# Antibody variants against a Rho termination factor-like N-terminal domain-containing protein

Target sequence: MRLIKDNVERVADGEQADKLKALGFQEIGSTATETVGSEDKSPDKMSVAELKSLAKKKGIEGAGSLTKAELLAVLKDVTMDD

Starting antibody Fv, numbered sequentially along each chain: VH: EVQLVQSGPELKKPGASVKVSCKASGYTFTDNIINWVRQAPGQGLEWMGWIYTGTGETTYADDFKGRFVFSLDTSVSTAYLQISSLKAEDTAVYYCERFGLRLNWGQGTLVTVSS VL: DIQVTQSPSSLSASVGDRVTITCITSTDEPPFFNWYQQKPGKVPKLLISGAKRLQPGVPSRFSGSGSGTDFTLTISSLQPEDVATYYCLQMRDGLYTFGQGTKVEIK

The predicted pose of the binder on its target:
């Protein structure tokens, strides 16, 4: 299977794929639902760039103009809505 | 449910101080933003600034730098607005508002400043 | 310093009319953008967050659109209960600016 984290791709199977997933790699090229990139990080530990990317992925218009504190607040509400 | 409950109306004389409270419930208070918004009688909404409930960091609109102070007591999930040296033009309804995609306004606190 | 121009300042329309309220920002990068409704004597209520996200419990006749500098709130079929003042809010880099409001009335 093909796995990706932070623009780094690895090809692995079996136990190696499990290790990579535990390190935050996510499967691509399958029917797997793309998870929010914060699965292996709490939002508090994410950079502003990571938070903006996550907000854009969640369809939050104008998130590029938000501060970190605002992004954290908005992303909490997305999980409550979903 | 998410609720912001503000303290009751205040009648003050010029030169006095007032402290408006905004108690939050129904959500995790920390790592959120509380906005303060003023509405003078017959006027529009005016953003005063916000406080980040994770650290107590504040941002004030230019017109509210000075006599207006935001604070927190996280042990009771409460935000405060203190206004010192009250002037007649401070007469307004003061709202707290939780920033987010789903936000609630407090019910407003009327502060009346008259001699 | 940041400017938002809301128009019109007031409007009067008939029940069933399509009503559009516009806010124009002064910058190139799209802000985070909300629409609020305030009925007479009531607290403001969030209708739309992030330009397009309709809040739970808000009737589907309300919609938000726009990007860049032009943002609109549309009421597809005005109802008597929609009599209110409507405000946009621009949020950019931790600084917020309300539009001046649009008072909506029924003819």

All structures and binding outcomes here are computed predictions, not measurements.

## 1. VH position 31

Changing D to W at position 31, in CDR-H1, is predicted to be tolerated, with no gain. The aspartate's salt bridge and backbone hydrogen bond to target K76 give way to tryptophan packing against target D44 and L72, while the VH T28 backbone picks up K76. The exchange seems even, and the starting design remains the baseline.

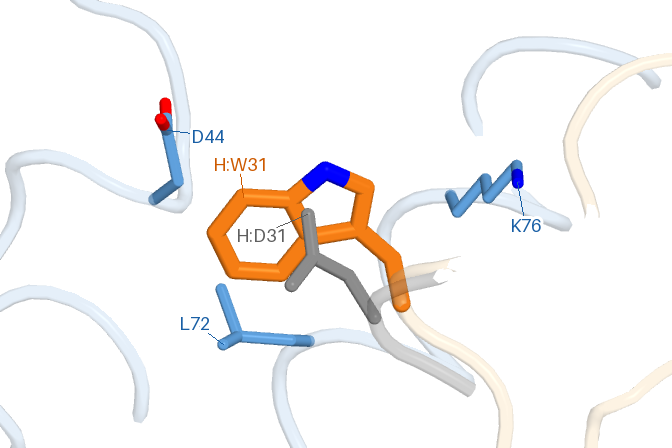
VH D to W at position 31 near target D44, L72 and K76, with the old binder overlaid on the new pose, the old side chain gray, the new orange and the target blue. These views use one predicted model apiece and draw its polar contacts as dashes; the text counts only contacts that most of the models share.

## 2. VL position 91

The edit M to I at position 91, in CDR-L3, is predicted to be advantageous and becomes the baseline. Methionine grazes target S65 and E70, and isoleucine also brushes L66. Meanwhile, VH D31 loses its salt bridge to target K76, and VL R92 its hydrogen bond to S65. A stiffer, branched side chain may settle the loop, but the contacts do not explain the gain.

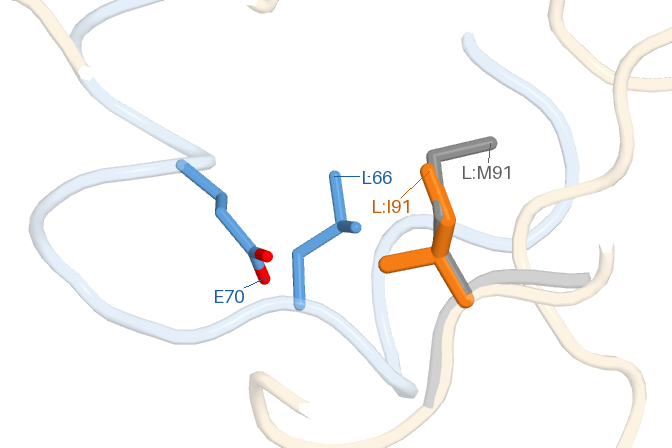
VL M to I at position 91, with target L66 and E70.

## 3. VL position 31

With P to N at position 31, in CDR-L1, the antibody is less likely to bind, by the model. Both residues only skim the target loop around G62 and S65. The backbone hydrogen bond to S65 shifts from VL P30 to VL F32, and new contacts with target G64 and E61 do not compensate. Proline probably holds CDR-L1 in shape, and it stays.

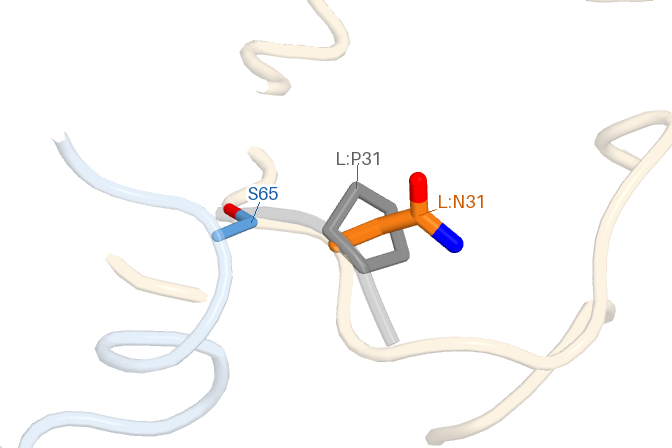
VL P to N at position 31 beside target S65, with the old binder overlaid on the new pose.

## 4. VH position 54 and VL position 51

Together, G to K at position 54 in CDR-H2 and A to T at position 51 in CDR-L2 are predicted to be helpful, and both join the baseline. Neither old residue touches the target consistently. The lysine now reaches toward target D44 and the threonine toward E61, while VL K52 packs and forms a salt bridge with E61. Better pairing with these acidic residues is plausible, though neither edit can be credited alone.

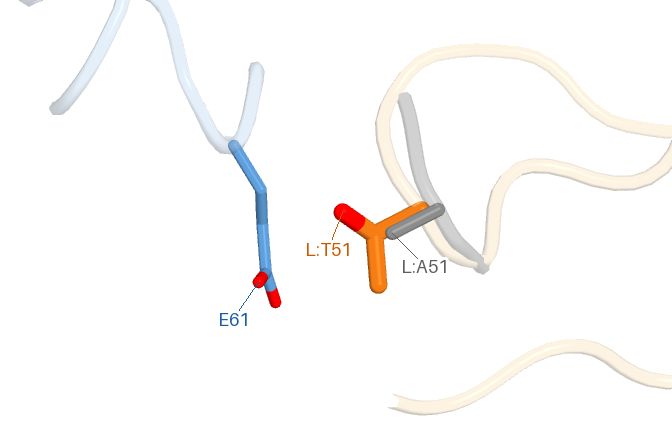
VL A to T at position 51, with target E61.

## 5. VH position 31

Replacing D with N at position 31 is predicted to be harmless, and the baseline stands. The backbone hydrogen bond to target K76 fades to a glancing contact. The salt bridge is already absent from this baseline, which may be why removing the charge matters little.

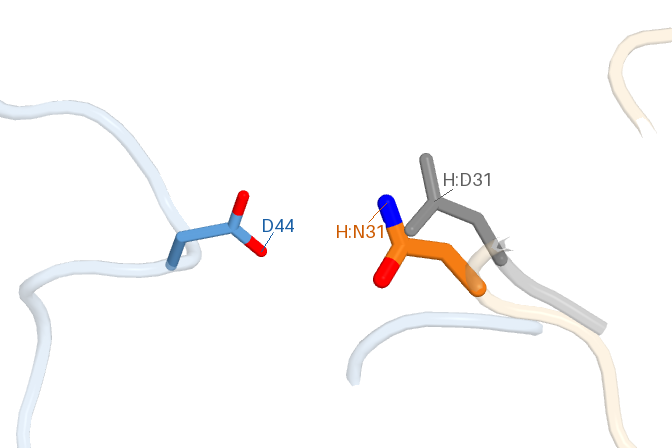
VH D to N at position 31 near target D44, with the old binder overlaid on the new pose.

## 6. VL position 30

The edit P to N at position 30, in CDR-L1, is predicted to be tolerated but is not adopted. Asparagine keeps the backbone hydrogen bond to target S65, and VL T51 gains packing against target E61. Unlike its neighbor, this proline seems dispensable, perhaps because the backbone makes the contact.

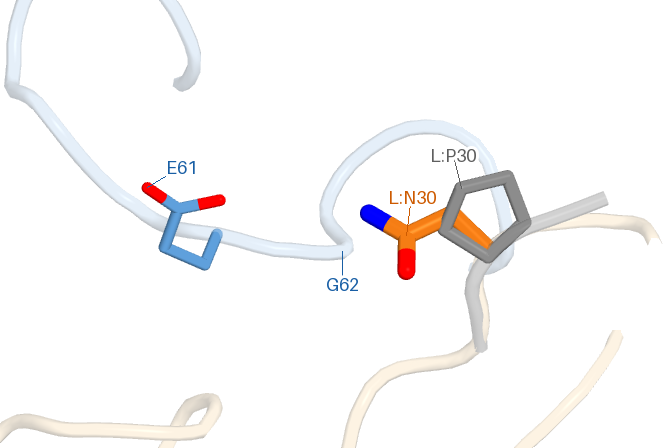
VL P to N at position 30 near target E61 and G62, with the old binder overlaid on the new pose.

## 7. VH position 33 and VL position 53

Combining I to Y at position 33 in CDR-H1 with R to G at position 53 in CDR-L2 is predicted to be neutral, leaving the baseline in place. Tyrosine preserves the packing on target A69 and E70 and adds a hydrogen bond to T67. Glycine gives up the arginine's faint contacts with target K58 to I60, V78 and D81. Both effects may be small, or they may cancel.

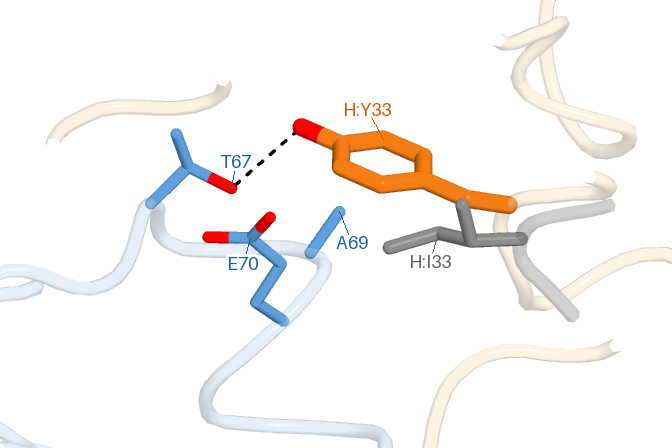
VH I to Y at position 33, with target T67, A69 and E70.

## 8. VH positions 33 and 101

The variant with I to W at position 33 and L to H at position 101, in CDR-H3, is predicted to be severely damaging and is dropped. Tryptophan keeps target A69 but loses E70. Histidine still lies against target V74, D77 and V78, but loses leucine's packing on I60 and its backbone hydrogen bond to D77.

VH Y52 also leaves target A69, and the salt bridge from VH R98 to D77 breaks, although CDR-L2 gains contacts with I60 and E61. A polar ring probably suits the hydrophobic patch poorly, but the bulky tryptophan could share the blame.

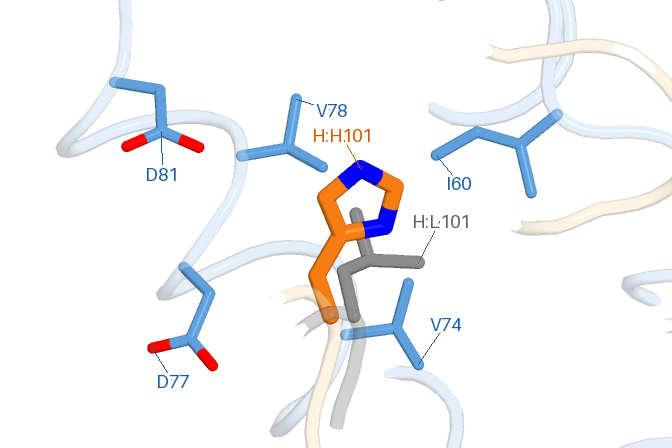
VH L to H at position 101, with target I60, V74, D77, V78 and D81.

## 9. VH positions 31 and 33

Pairing D to N at position 31 with I to L at position 33 is predicted to be harmless, and neither is kept. Asparagine retains the backbone hydrogen bond to target K76 here, and leucine covers A69 and E70 as isoleucine does. Both are close in size to the residues they replace.

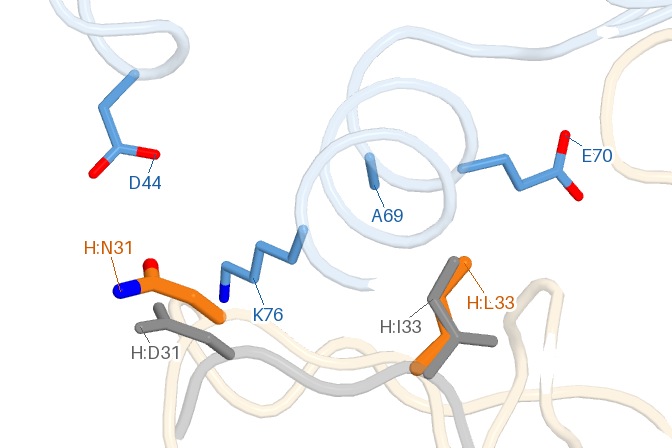
VH D to N at position 31 and I to L at position 33, with target D44, A69, E70 and K76.

## 10. VL position 93

With D to N at position 93, in CDR-L3, the antibody is about as likely to bind, by the model, so the baseline holds. Either residue hydrogen-bonds to target S65 backbone to backbone, an interaction that needs no side-chain charge.

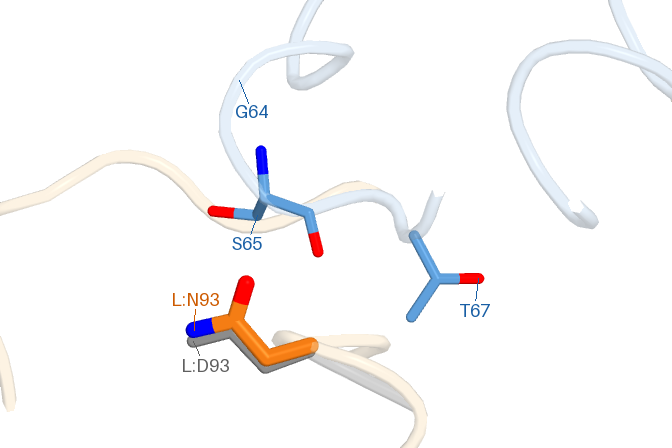
VL D to N at position 93, with target G64, S65 and T67.

## 11. VL positions 92 and 94

The CDR-L3 edits R to K at position 92 and G to V at position 94 are together predicted to be harmful and are discarded. Lysine packs against target S65, which arginine only grazes. Valine keeps glycine's light touch on target T67 but not on E70. The contacts offer little explanation. Valine may restrict a turn that needs glycine, though the edits are not separated.

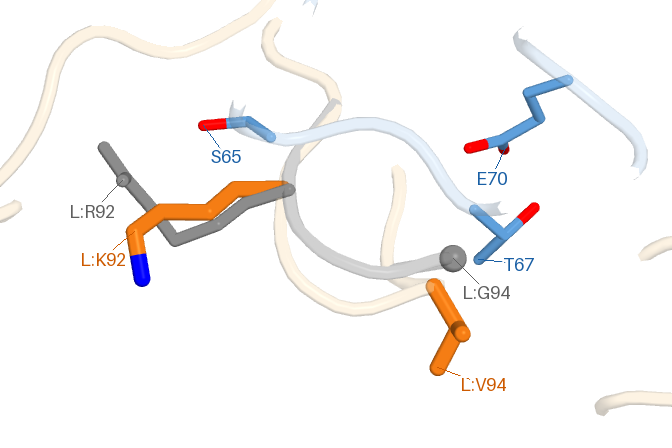
VL R to K at position 92 and G to V at position 94, with target S65, T67 and E70.

## 12. VH position 100

Changing G to Y at position 100, in CDR-H3, is predicted to be damaging, so glycine stays. Where glycine barely meets target V74 and D77, tyrosine packs on both and on A73. But VH R98 loses its salt bridge to D77, and VH L101 loses its V74 packing and its backbone bond to D77. The ring appears to crowd its neighbors off the helix.

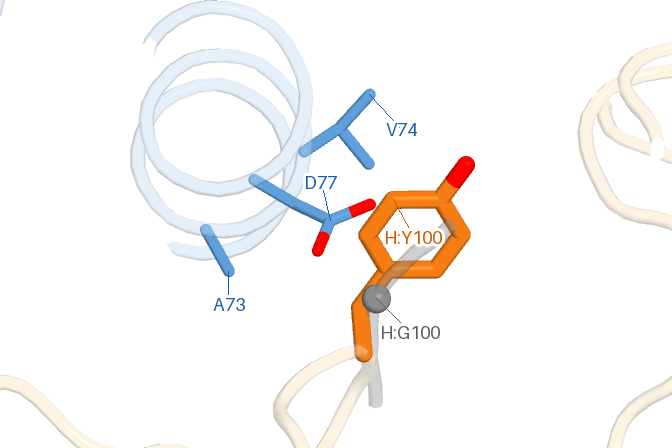
VH G to Y at position 100, with target A73, V74 and D77.

## 13. VH position 102 and VL position 93

The edits R to I at position 102 in CDR-H3 and D to E at position 93 in CDR-L3 are predicted to be tolerated, without displacing the baseline. Isoleucine gives up the salt bridge to target D81, yet the backbone bonds from these positions, to D77 and S65 respectively, survive. Those may matter more than the side chains.

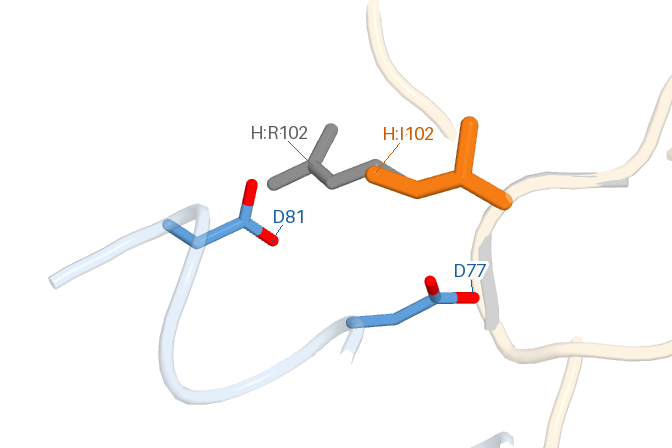
VH R to I at position 102, with target D77 and D81.

## 14. VH positions 53 and 103

With T to P at position 53 in CDR-H2 and L to T at position 103 in CDR-H3, the antibody is more likely to bind, by the model, and this becomes the baseline. Neither position makes steady target contact before or after. Around them, VH K54 forms a salt bridge with target D44, VH D31 packs on K76, and VH R102 adds a hydrogen bond to the D77 backbone, while VH I33 leaves A69 and E70. The benefit presumably comes through loop shape, from either edit or both.

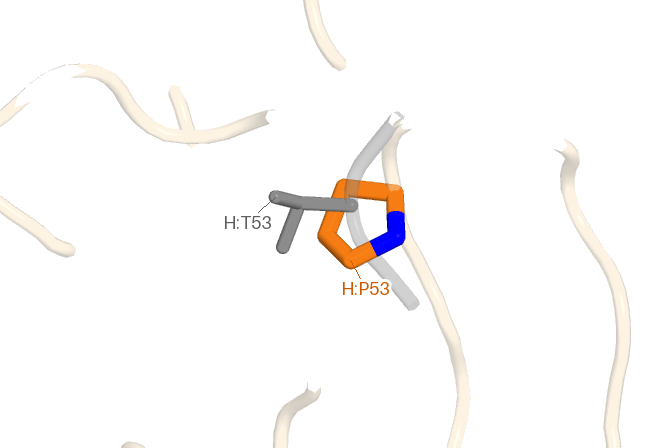
VH T to P at position 53, with no target residue close enough to draw.

## 15. VL position 32

The edit F to G at position 32, in CDR-L1, is predicted to be very harmful and is not kept. Phenylalanine packs against target I60, G62 and L66, whereas glycine merely brushes G62 and S65. VL T51 also loses its packing on target E61. Removing the ring likely leaves a hydrophobic anchor site empty.

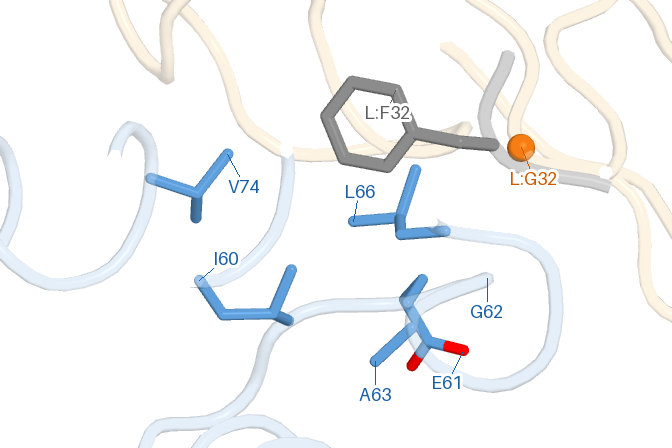
VL F to G at position 32, with target I60, E61, G62, A63, L66 and V74.

## 16. VL position 92

Replacing R with L at position 92 is predicted to be harmless, and the baseline is unchanged. Both side chains only skim target S65, so the charge seems unnecessary. This points toward the valine as the problem in variant 11, without proving it.

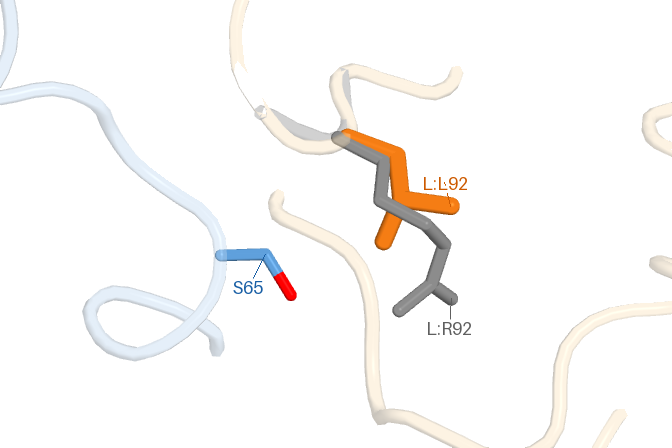
VL R to L at position 92, with target S65.

## 17. VH position 102 and VL position 91

The variant with R to H at position 102 in CDR-H3 and I to M at position 91 in CDR-L3 is predicted to be neutral and is not adopted. Histidine trades arginine's salt bridges to target D77 and D81 for packing on both and a hydrogen bond to D81, keeping its own backbone bond to D77. Methionine grazes target S65 and L66 but not E70. Since this reverses variant 2 at no clear cost, isoleucine's advantage may depend on context.

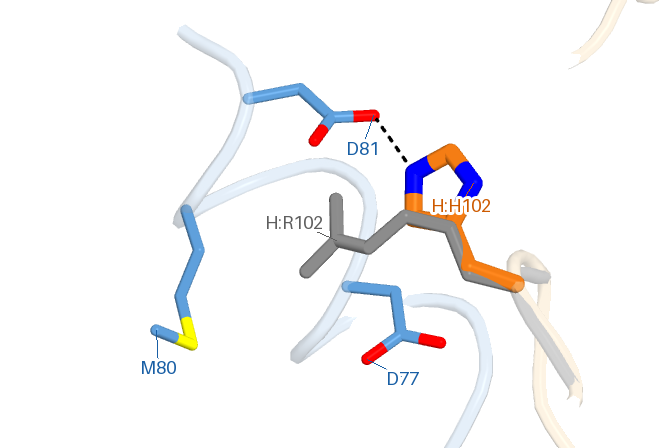
VH R to H at position 102, with target D77, M80 and D81.

## 18. VH position 102

Changing R to K at position 102 is predicted to be tolerated, and the baseline stands. Lysine keeps the backbone bond to target D77 and the salt bridge to D81, but loses arginine's other D77 contacts, which therefore seem to add little.

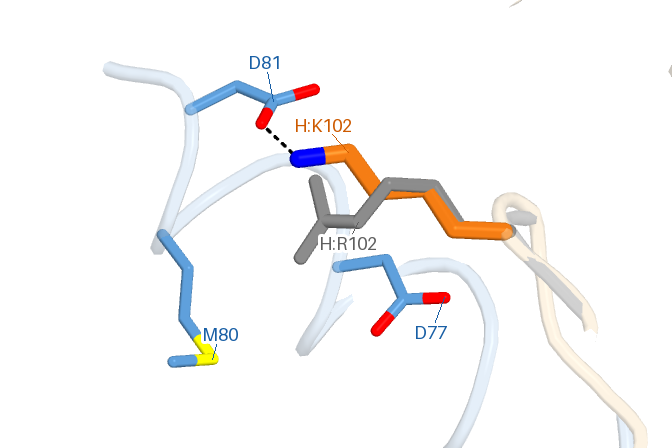
VH R to K at position 102, with target D77, M80 and D81.

## What the predictions favor

The best design is variant 14, which is far more likely to bind than the start, by the model, and has a confidently predicted interface. It carries VH P53, K54 and T103, with VL T51 and I91.

Final sequences: VH: EVQLVQSGPELKKPGASVKVSCKASGYTFTDNIINWVRQAPGQGLEWMGWIYPKTGETTYADDFKGRFVFSLDTSVSTAYLQISSLKAEDTAVYYCERFGLRTNWGQGTLVTVSS VL: DIQVTQSPSSLSASVGDRVTITCITSTDEPPFFNWYQQKPGKVPKLLISGTKRLQPGVPSRFSGSGSGTDFTLTISSLQPEDVATYYCLQIRDGLYTFGQGTKVEIK

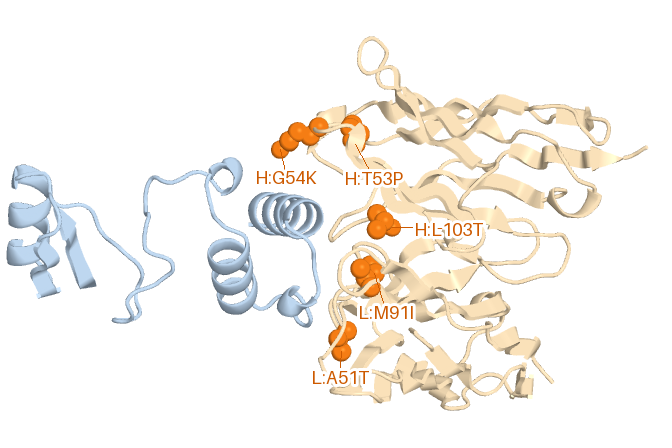
The final complex, with the target pale blue, the binder pale orange and side chains that differ from the start as orange spheres.

The predictions favor hydrophobic anchors: an aromatic VL F32 against target I60, G62 and L66, and probably an aliphatic VH L101 against V74 and V78. Alongside them, VH F99 covers target E70, A73 and V74, VH Y52 rests on A69, and VL Y96 hydrogen-bonds to E70, though none of these is varied here.

Basic side chains meet the target's acids: VH R98 with D77, VH K54 with D44, and VL K52 with E61. VH positions 31 and 102 and VL positions 30, 92 and 93 accept different side chains, and their most persistent bonds run through the backbone.

Loop shape appears to matter as well, favoring VH G100, VL P31 and possibly VL G94, along with VH P53 and T103 as a pair. The predictions argue against stripping the ring from VL position 32, adding bulk at VH position 100, or combining a polar VH 101 with a bulky VH 33. Edits that break the hold of VH R98 and L101 on target D77 fare poorly, even when they add contacts elsewhere.